Reading a nanobody interface with an SgcJ/EcaC family oxidoreductase

Our starting design is a nanobody that sits against strands and loops of an SgcJ/EcaC family oxidoreductase from Desulfonatronovibrio. Every structure and binding outcome here is a computed prediction, not a measurement.

Target: MEEKTKVSDRLKEWCQALKSADPENILACYDVHASLLPTLSSRIRRTRPELREYFEFLVQLEPGCTVQDEHVRIYGDIAINSGSYTFHVSKGGDRAAVPARFTFVYRNTGDNWLIVEHHSSLFPDD

Starting design: QVQLVESGGGLVQAGGSLRLSCAASGSDSIIFQRGWYRQAPGKQRELVAAILSGGIKTYADSVKGRFTLSRDNAKNTVYLQMNSLKPEDTAVYYCNVFNGDFYWGQGTQVTVSS

Folding the sequences together gives this model.
């Protein structure tokens, strides 16, 4: 479905925005009222300044992301993408990888799908 | 703050084995990655082995099949079993944790004589 492809592309663009090291590029993916439950912080972010604070922290880790699995579902002007990705971080040449699972909820604002809810959690141990 | 205590290094003949241990303490923060790096004189520190979230293990190509990483969650300890050691494995081995920042042990010397 054409709309499913657009929603999947928003995840690819979000991963590209991480690599840009510019919090404004990442924030542009989110609705102004979005909530974020991030993998690397215990604190839920519910305001634009709170999201900015988190992404200012995150870009210091030179972040990147590879997607392993995704599943897009569309319900009118709401879409859900859930799956798994791995964060790749580095600091001073030291590197780490953080496998995680995600749910993104998007709302269509006419010409664009913006993130309204993002939950990211650690890939659990068996 | 995370404190890391390494043990098990030493001098060994080529073809021999050593077992390194690293116990972690001091923080309630979730640990995203645990593992071992090594640094030979004049070289950059390199990843040897790591356990990621989900229990996923990664190894440097140079040690695959010879080194085995394991963990004991009850003791908050990771182990590196090093078999078939070669002189090029000679380095200071550092235990490492990533929880949003990187933490390092003091290092333990491994010397493999020919």
């Amino acid at each position: 479905m054409e709309e499913k492809t657009k929603v999947s592309d928003r995840l690819k663009e979000w991963c590209q925005a991480l690599k840009s090291a510019d919090p404004e590029n990442i924030l542009a993916c989110y609705d102004v009222h979005a909530s974020l439950l991030p993998t690397l912080s215990s604190r839920i972010r519910r305001t634009r300044p709170e999201l900015r604070e988190y992404f200012e922290f995150l870009v210091q880790l030179e972040p990147g992301c590879t997607v392993q699995d995704e599943h897009v579902r569309i319900y009118g002007d709401i879409a859900i993408n859930s799956g798994s990705y791995t964060f790749h971080v580095s600091k001073g040449g030291d590197r780490a990888a953080v496998p995680a699972r995600f749910t993104f909820v998007y709302r269509n604002t006419g010409d664009n799908w913006l993130i309204v809810e993002h939950h990211s959690s650690l890939f659990p141990d068996d | 703050q995370v404190q890391l205590v390494e043990s098990g290094g030493g001098l060994v003949q080529a073809g021999g084995s050593l077992r390194l241990s690293c116990a972690a303490s001091g923080s309630d923060s979730i640990i995203f990655q645990r593992g071992w790096y090594r640094q030979a004189p004049g070289k950059q520190r390199e990843l040897v082995a790591a356990i990621l979230s989900g229990g996923i293990k990664t190894y440097a190509d140079s040690v695959k099949g010879r080194f085995t990483l394991s963990r004991d969650n009850a003791k908050n300890t990771v182990y590196l079993q090093m078999n078939s050691l070669k002189p090029e494995d000679t380095a200071v081995y550092y235990c490492n944790v990533f929880n949003g920042d990187f933490y390092w042990g003091q290092g333990t010397q491994v010397t493999v004589s020919s």

Numbering runs sequentially along each chain, without an antibody scheme. The binder's CDR1 loop meets target L40, L122 and the strand around A97. CDR2 lies along target P99 and F123, and shares D125 with framework R71. CDR3 covers target L61, V89 and K91, while framework Y37, R45 and W104 reach target D94 and R95. Each candidate mutates the binder and is compared with the working design, the best so far.

1. Q: Are F to R at position 32 (CDR1) and F to N at position 102 (CDR3) favourable for binding? A: Highly unfavourable, by prediction, with no reliable placement. F32 lies against target L40, V98 and L122, and F102 against target K91, D94, R95 and A96. Polar replacements probably cover these surfaces poorly.

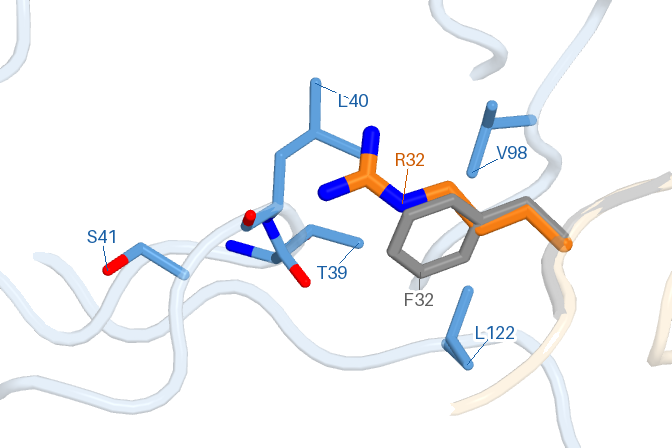
F to R at position 32, overlaid on the earlier pose near target L40, V98 and L122, with the old side chain gray, the new orange and target residues blue. In every panel, a dashed line is a polar contact in that particular model; the text goes by what most predictions agree on, which may be fewer bonds.

2. Q: With S to G at position 53 (CDR2) and F to L at position 98 (CDR3), does the binder hold on differently? A: Yes, its predicted hold is far weaker and its position uncertain. Glycine lacks the hydroxyl S53 offers target P99's backbone, and leucine may underfill F98's place among target L61, V89, A96 and V98.

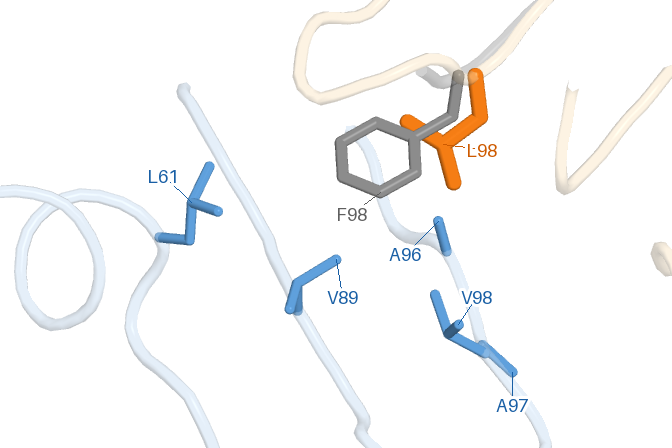
F to L at position 98, overlaid on the earlier pose near target L61, V89, A96 and V98.

3. Q: Which way do I to V at position 30 and Q to E at position 33, both in CDR1, push binding? A: Downward, in the model. Valine, like isoleucine, only grazes target L122, and glutamate keeps glutamine's contacts with target A96 and A97. However, binder Y37 loses its hydrogen bond to target R95's backbone, which may contribute.

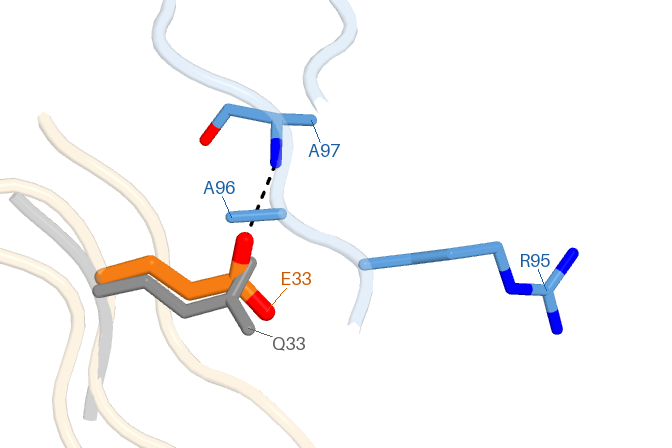
Q to E at position 33, beside target R95, A96 and A97.

4. Q: Is binding preserved with G to L at position 54 and I to S at position 56, both in CDR2? A: No, it is predicted to fall sharply, without a dependable pose. G54's backbone hydrogen-bonds to target F123 and D125, an approach leucine could obstruct. Serine also offers target P99 less nonpolar surface than I56.

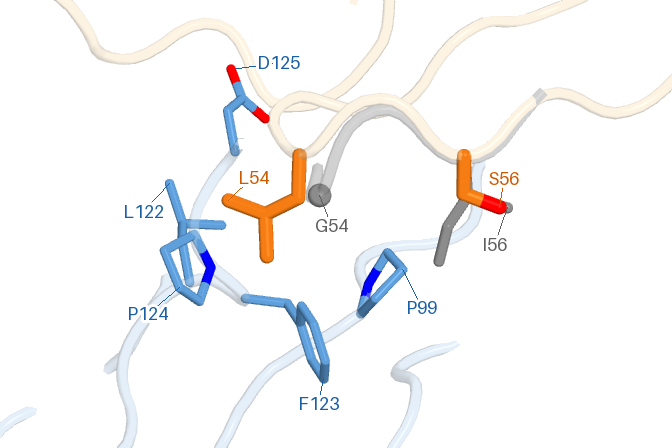
G to L at position 54 and I to S at position 56, overlaid on the earlier pose near target P99, F123 and D125.

5. Q: Would S to Y at position 29 and I to R at position 30 make a stronger or weaker candidate? A: Neither; predicted binding is about equal. Position 29 makes no lasting contact either way, and arginine gives up only a glancing touch on target L122. The working design stays.

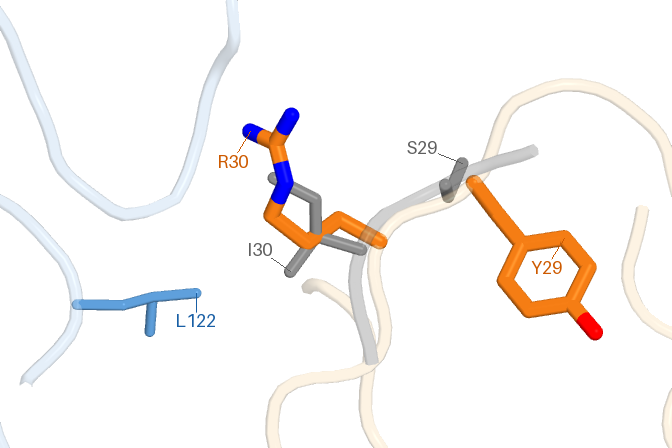
S to Y at position 29 and I to R at position 30, with target L122.

6. Q: Tell me if I to V at position 56 and F to W at position 98 compromise binding. A: Yes, severely, by prediction, and no convincing complex forms. Valine shortens the side chain meeting target P99, while tryptophan may be too large for the site around target V89 and A96.

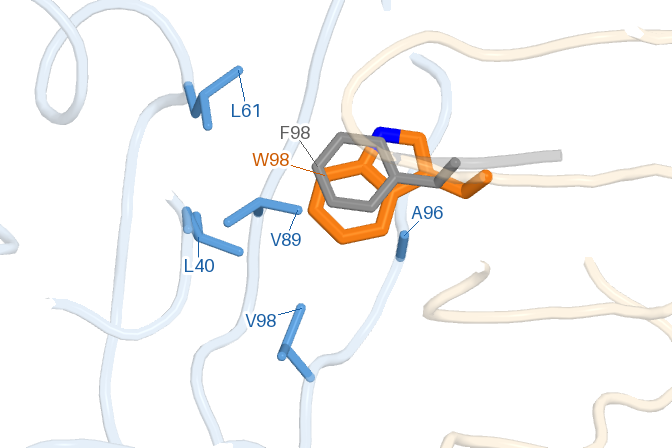
F to W at position 98, among target L40, L61, V89, A96 and V98.

7. Q: Are G to S at position 55 (CDR2) and D to Q at position 101 (CDR3) favourable or unfavourable? A: Favourable, in the model. Serine keeps the backbone hydrogen bond to target D125 and adds one from its hydroxyl, a good partner for a carboxylate. Glutamine loses the salt bridge to target K91, so that bridge seems dispensable. Both mutations enter the working design.

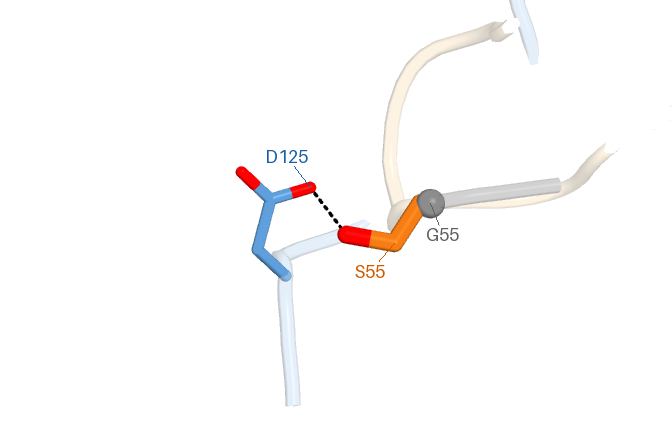
G to S at position 55, beside target D125.

8. Q: If we swap in G to K at position 54 and S to Q at position 55, does the hold change? A: Yes, it is predicted to weaken greatly, leaving the pose unresolved. Lysine might seem suited to target D125, but both long side chains probably crowd a turn that binds through its backbone.

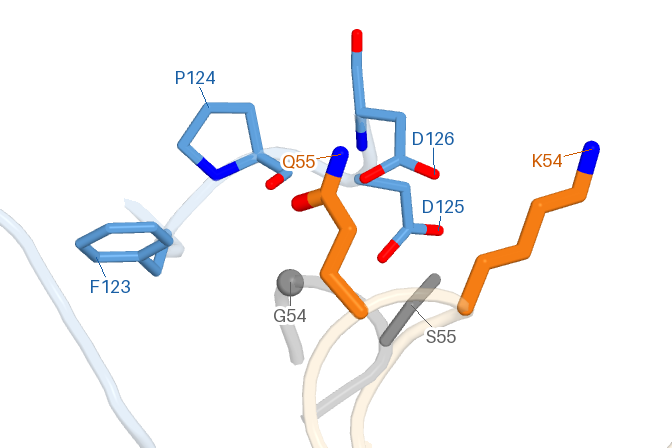
G to K at position 54 and S to Q at position 55, overlaid on the earlier pose near target F123 through D126.

9. Q: Where do F to W at position 98 and F to I at position 102 push binding? A: Steeply downward, by prediction, with no trustworthy placement. Both CDR3 phenylalanines touch target A96, and a larger ring and a branched chain may each fit that strand poorly.

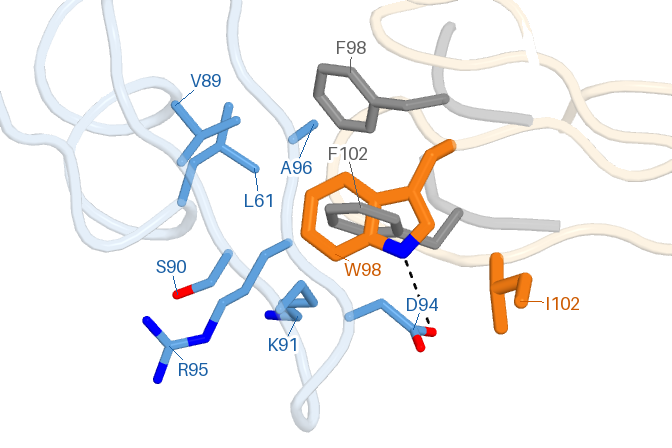
F to W at position 98 and F to I at position 102, near target V89, K91 and A96.

10. Q: Is binding preserved with S to L at position 55 and F to L at position 102? A: No, computed binding is much reduced and the pose is uncertain. One leucine removes the hydroxyl serving target D125. The other stays hydrophobic but lacks the flat face F102 presents to target K91 and its neighbours.

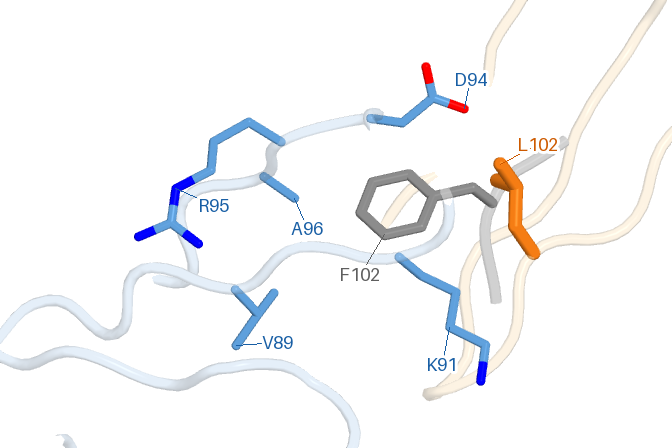
F to L at position 102, beside target K91, D94, R95 and A96.

11. Q: Does F to L at both positions 32 and 98 make a stronger or weaker candidate? A: Far weaker, the model suggests, and it cannot settle on a pose. The original rings both touch target V98. Leucines keep their oily character, so size and shape probably matter too.

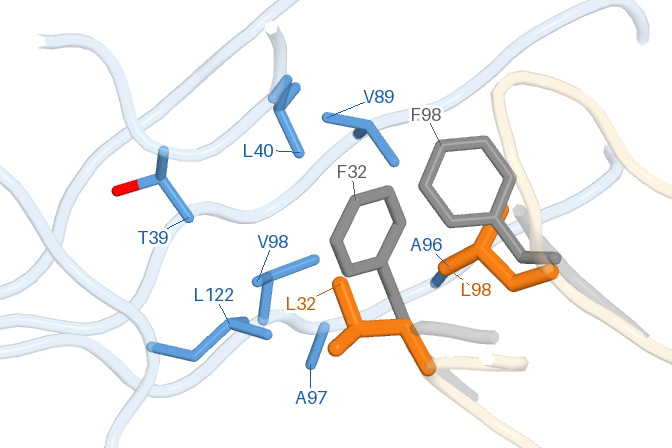
F to L at positions 32 and 98, overlaid on the earlier pose near target L40, V89, V98 and L122.

12. Q: Do L to T at position 52 (CDR2) and F to L at position 98 compromise binding? A: Yes, heavily, by prediction, with no reliable pose. Threonine offers less nonpolar surface where L52 meets target A97 and P99. Still, L98 fares badly with each partner mutation, which casts suspicion on it without isolating it.

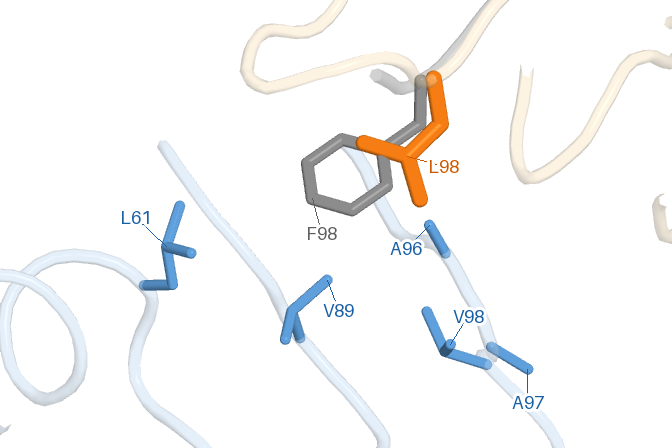
F to L at position 98, overlaid on the earlier pose near target V89, A96 and V98.

13. Q: Are S to L at position 53 and F to K at position 102 favourable or unfavourable? A: Strongly unfavourable, as modelled, and the placement is doubtful. Leucine cannot replace serine's hydrogen bond to target P99 and may crowd target L122. Lysine trades a ring for a positive charge near target K91 and R95.

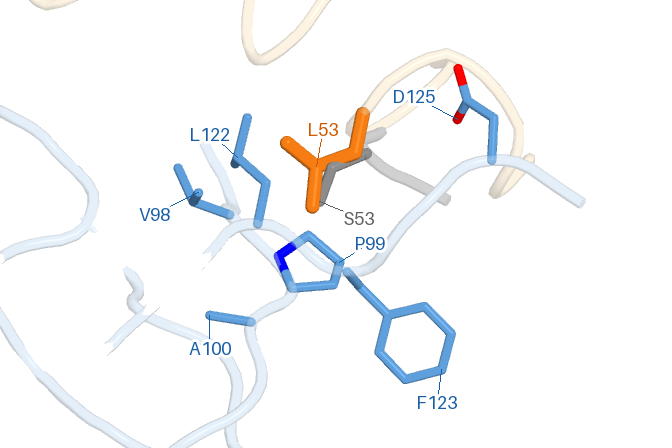
S to L at position 53, overlaid on the earlier pose near target P99, L122 and F123.

14. Q: With F to Y at position 32 and L to E at position 52, does the binder hold on differently? A: Yes, its predicted hold weakens. Tyrosine keeps the ring's contacts and adds a hydrogen bond to target T39's backbone. Glutamate retains target P99 but loses A97, and its charge probably suits that nonpolar spot poorly.

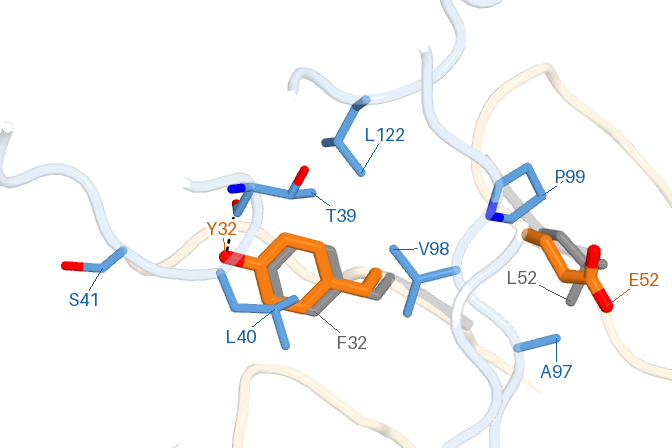
F to Y at position 32 and L to E at position 52, near target T39, L40, A97 and P99.

15. Q: Which way do F to Y at position 32 and G to L at position 100 (CDR3) push binding? A: Upward, by prediction. Glycine only brushes target L61, whereas leucine settles against target L40 and F57, plausibly adding hydrophobic burial. Tyrosine keeps the ring's contacts, here without the T39 bond, and binder F98 loses target V98. Both mutations join the working design.

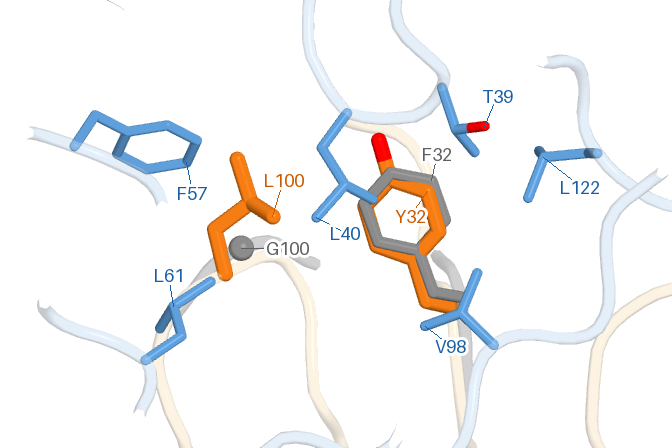
F to Y at position 32 and G to L at position 100, near target L40, F57, V98 and L122.

16. Q: Is binding preserved with I to G at position 56 and L to W at position 100? A: No, it is predicted to drop greatly. Glycine loses target P99, and tryptophan keeps target L40 but misses F57, so extra bulk brings no better fit. Binder F98 also loses target L61, although I30 gains contact with target L122.

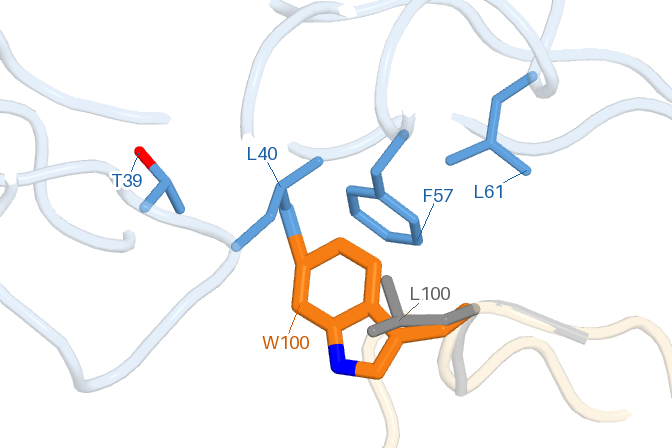
L to W at position 100, near target L40, F57 and L61.

17. Q: Would Y to L at position 32 and L to I at position 100 make a stronger or weaker candidate? A: Weaker, the prediction says. L32 keeps target V98 and L122 but loses L40, suggesting that a ring spans this patch better. Isoleucine still meets target L40 and F57, while binder F98 loses target L61.

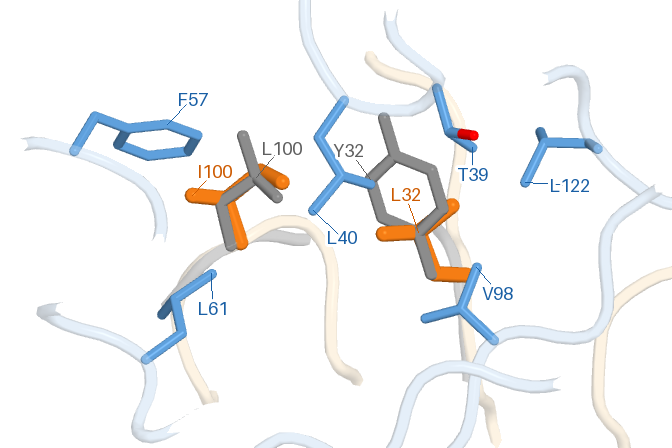
Y to L at position 32 and L to I at position 100, near target L40, F57, V98 and L122.

18. Q: Tell me if R to M at position 34 (CDR1) and Q to N at position 101 compromise binding. A: They don't; predicted binding strengthens. The shorter asparagine hydrogen-bonds to target K91, where glutamine has no stable partner. Binder R45 loses its salt bridge to target D94. Position 34 makes no persistent contact either way, so its role is unexplained. The working design takes both.

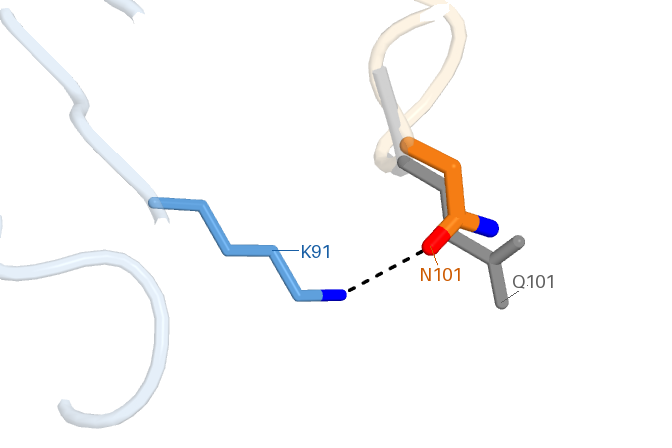
Q to N at position 101, beside target K91.

19. Q: Are I to F at position 30 and Q to W at position 33 favourable or unfavourable? A: Very unfavourable, by prediction, with no credible pose. I30 now rests against target L122, and Q33 touches target A96 and hydrogen-bonds to A97's backbone. The rings may crowd these sites, and tryptophan probably cannot reproduce that bond.

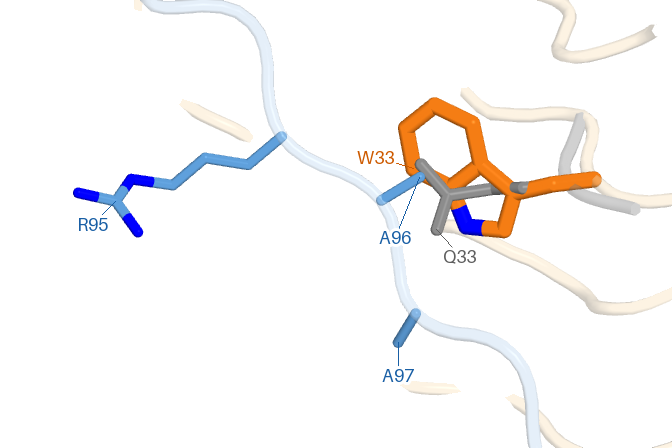
Q to W at position 33, overlaid on the earlier pose near target R95, A96 and A97.

The best design is candidate 18, which has a confidently modelled interface and is predicted to bind far better than the start. It carries F to Y at position 32, R to M at 34, G to S at 55, G to L at 100 and D to N at 101.

Final design: QVQLVESGGGLVQAGGSLRLSCAASGSDSIIYQMGWYRQAPGKQRELVAAILSGSIKTYADSVKGRFTLSRDNAKNTVYLQMNSLKPEDTAVYYCNVFNLNFYWGQGTQVTVSS

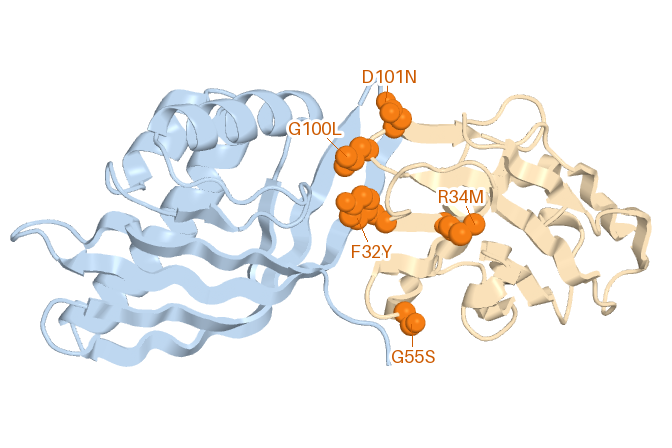
The final complex, with the target pale blue, the binder pale orange and side chains differing from the start as orange spheres.

So what does this target want? Since mutations come in pairs, each preference is an inference. The predictions favour fitted hydrophobic side chains: an aromatic ring at binder position 32 over target L40, V98 and L122, phenylalanines at 98 and 102 along the target strands, leucine at 100 against target L40 and F57, and L52 and I56 over target P99.

Around these, they favour neutral hydrogen bonding: binder Q33 and S53 to the target backbone, G54 and S55 to target D125, and N101 to target K91. Framework R71 and W104 hold target D125 and D94. They disfavour bulk at binder positions 53 to 55, charge on the hydrophobic contacts, tryptophan at 33, 98 or 100, and trading the aromatic rings for leucine.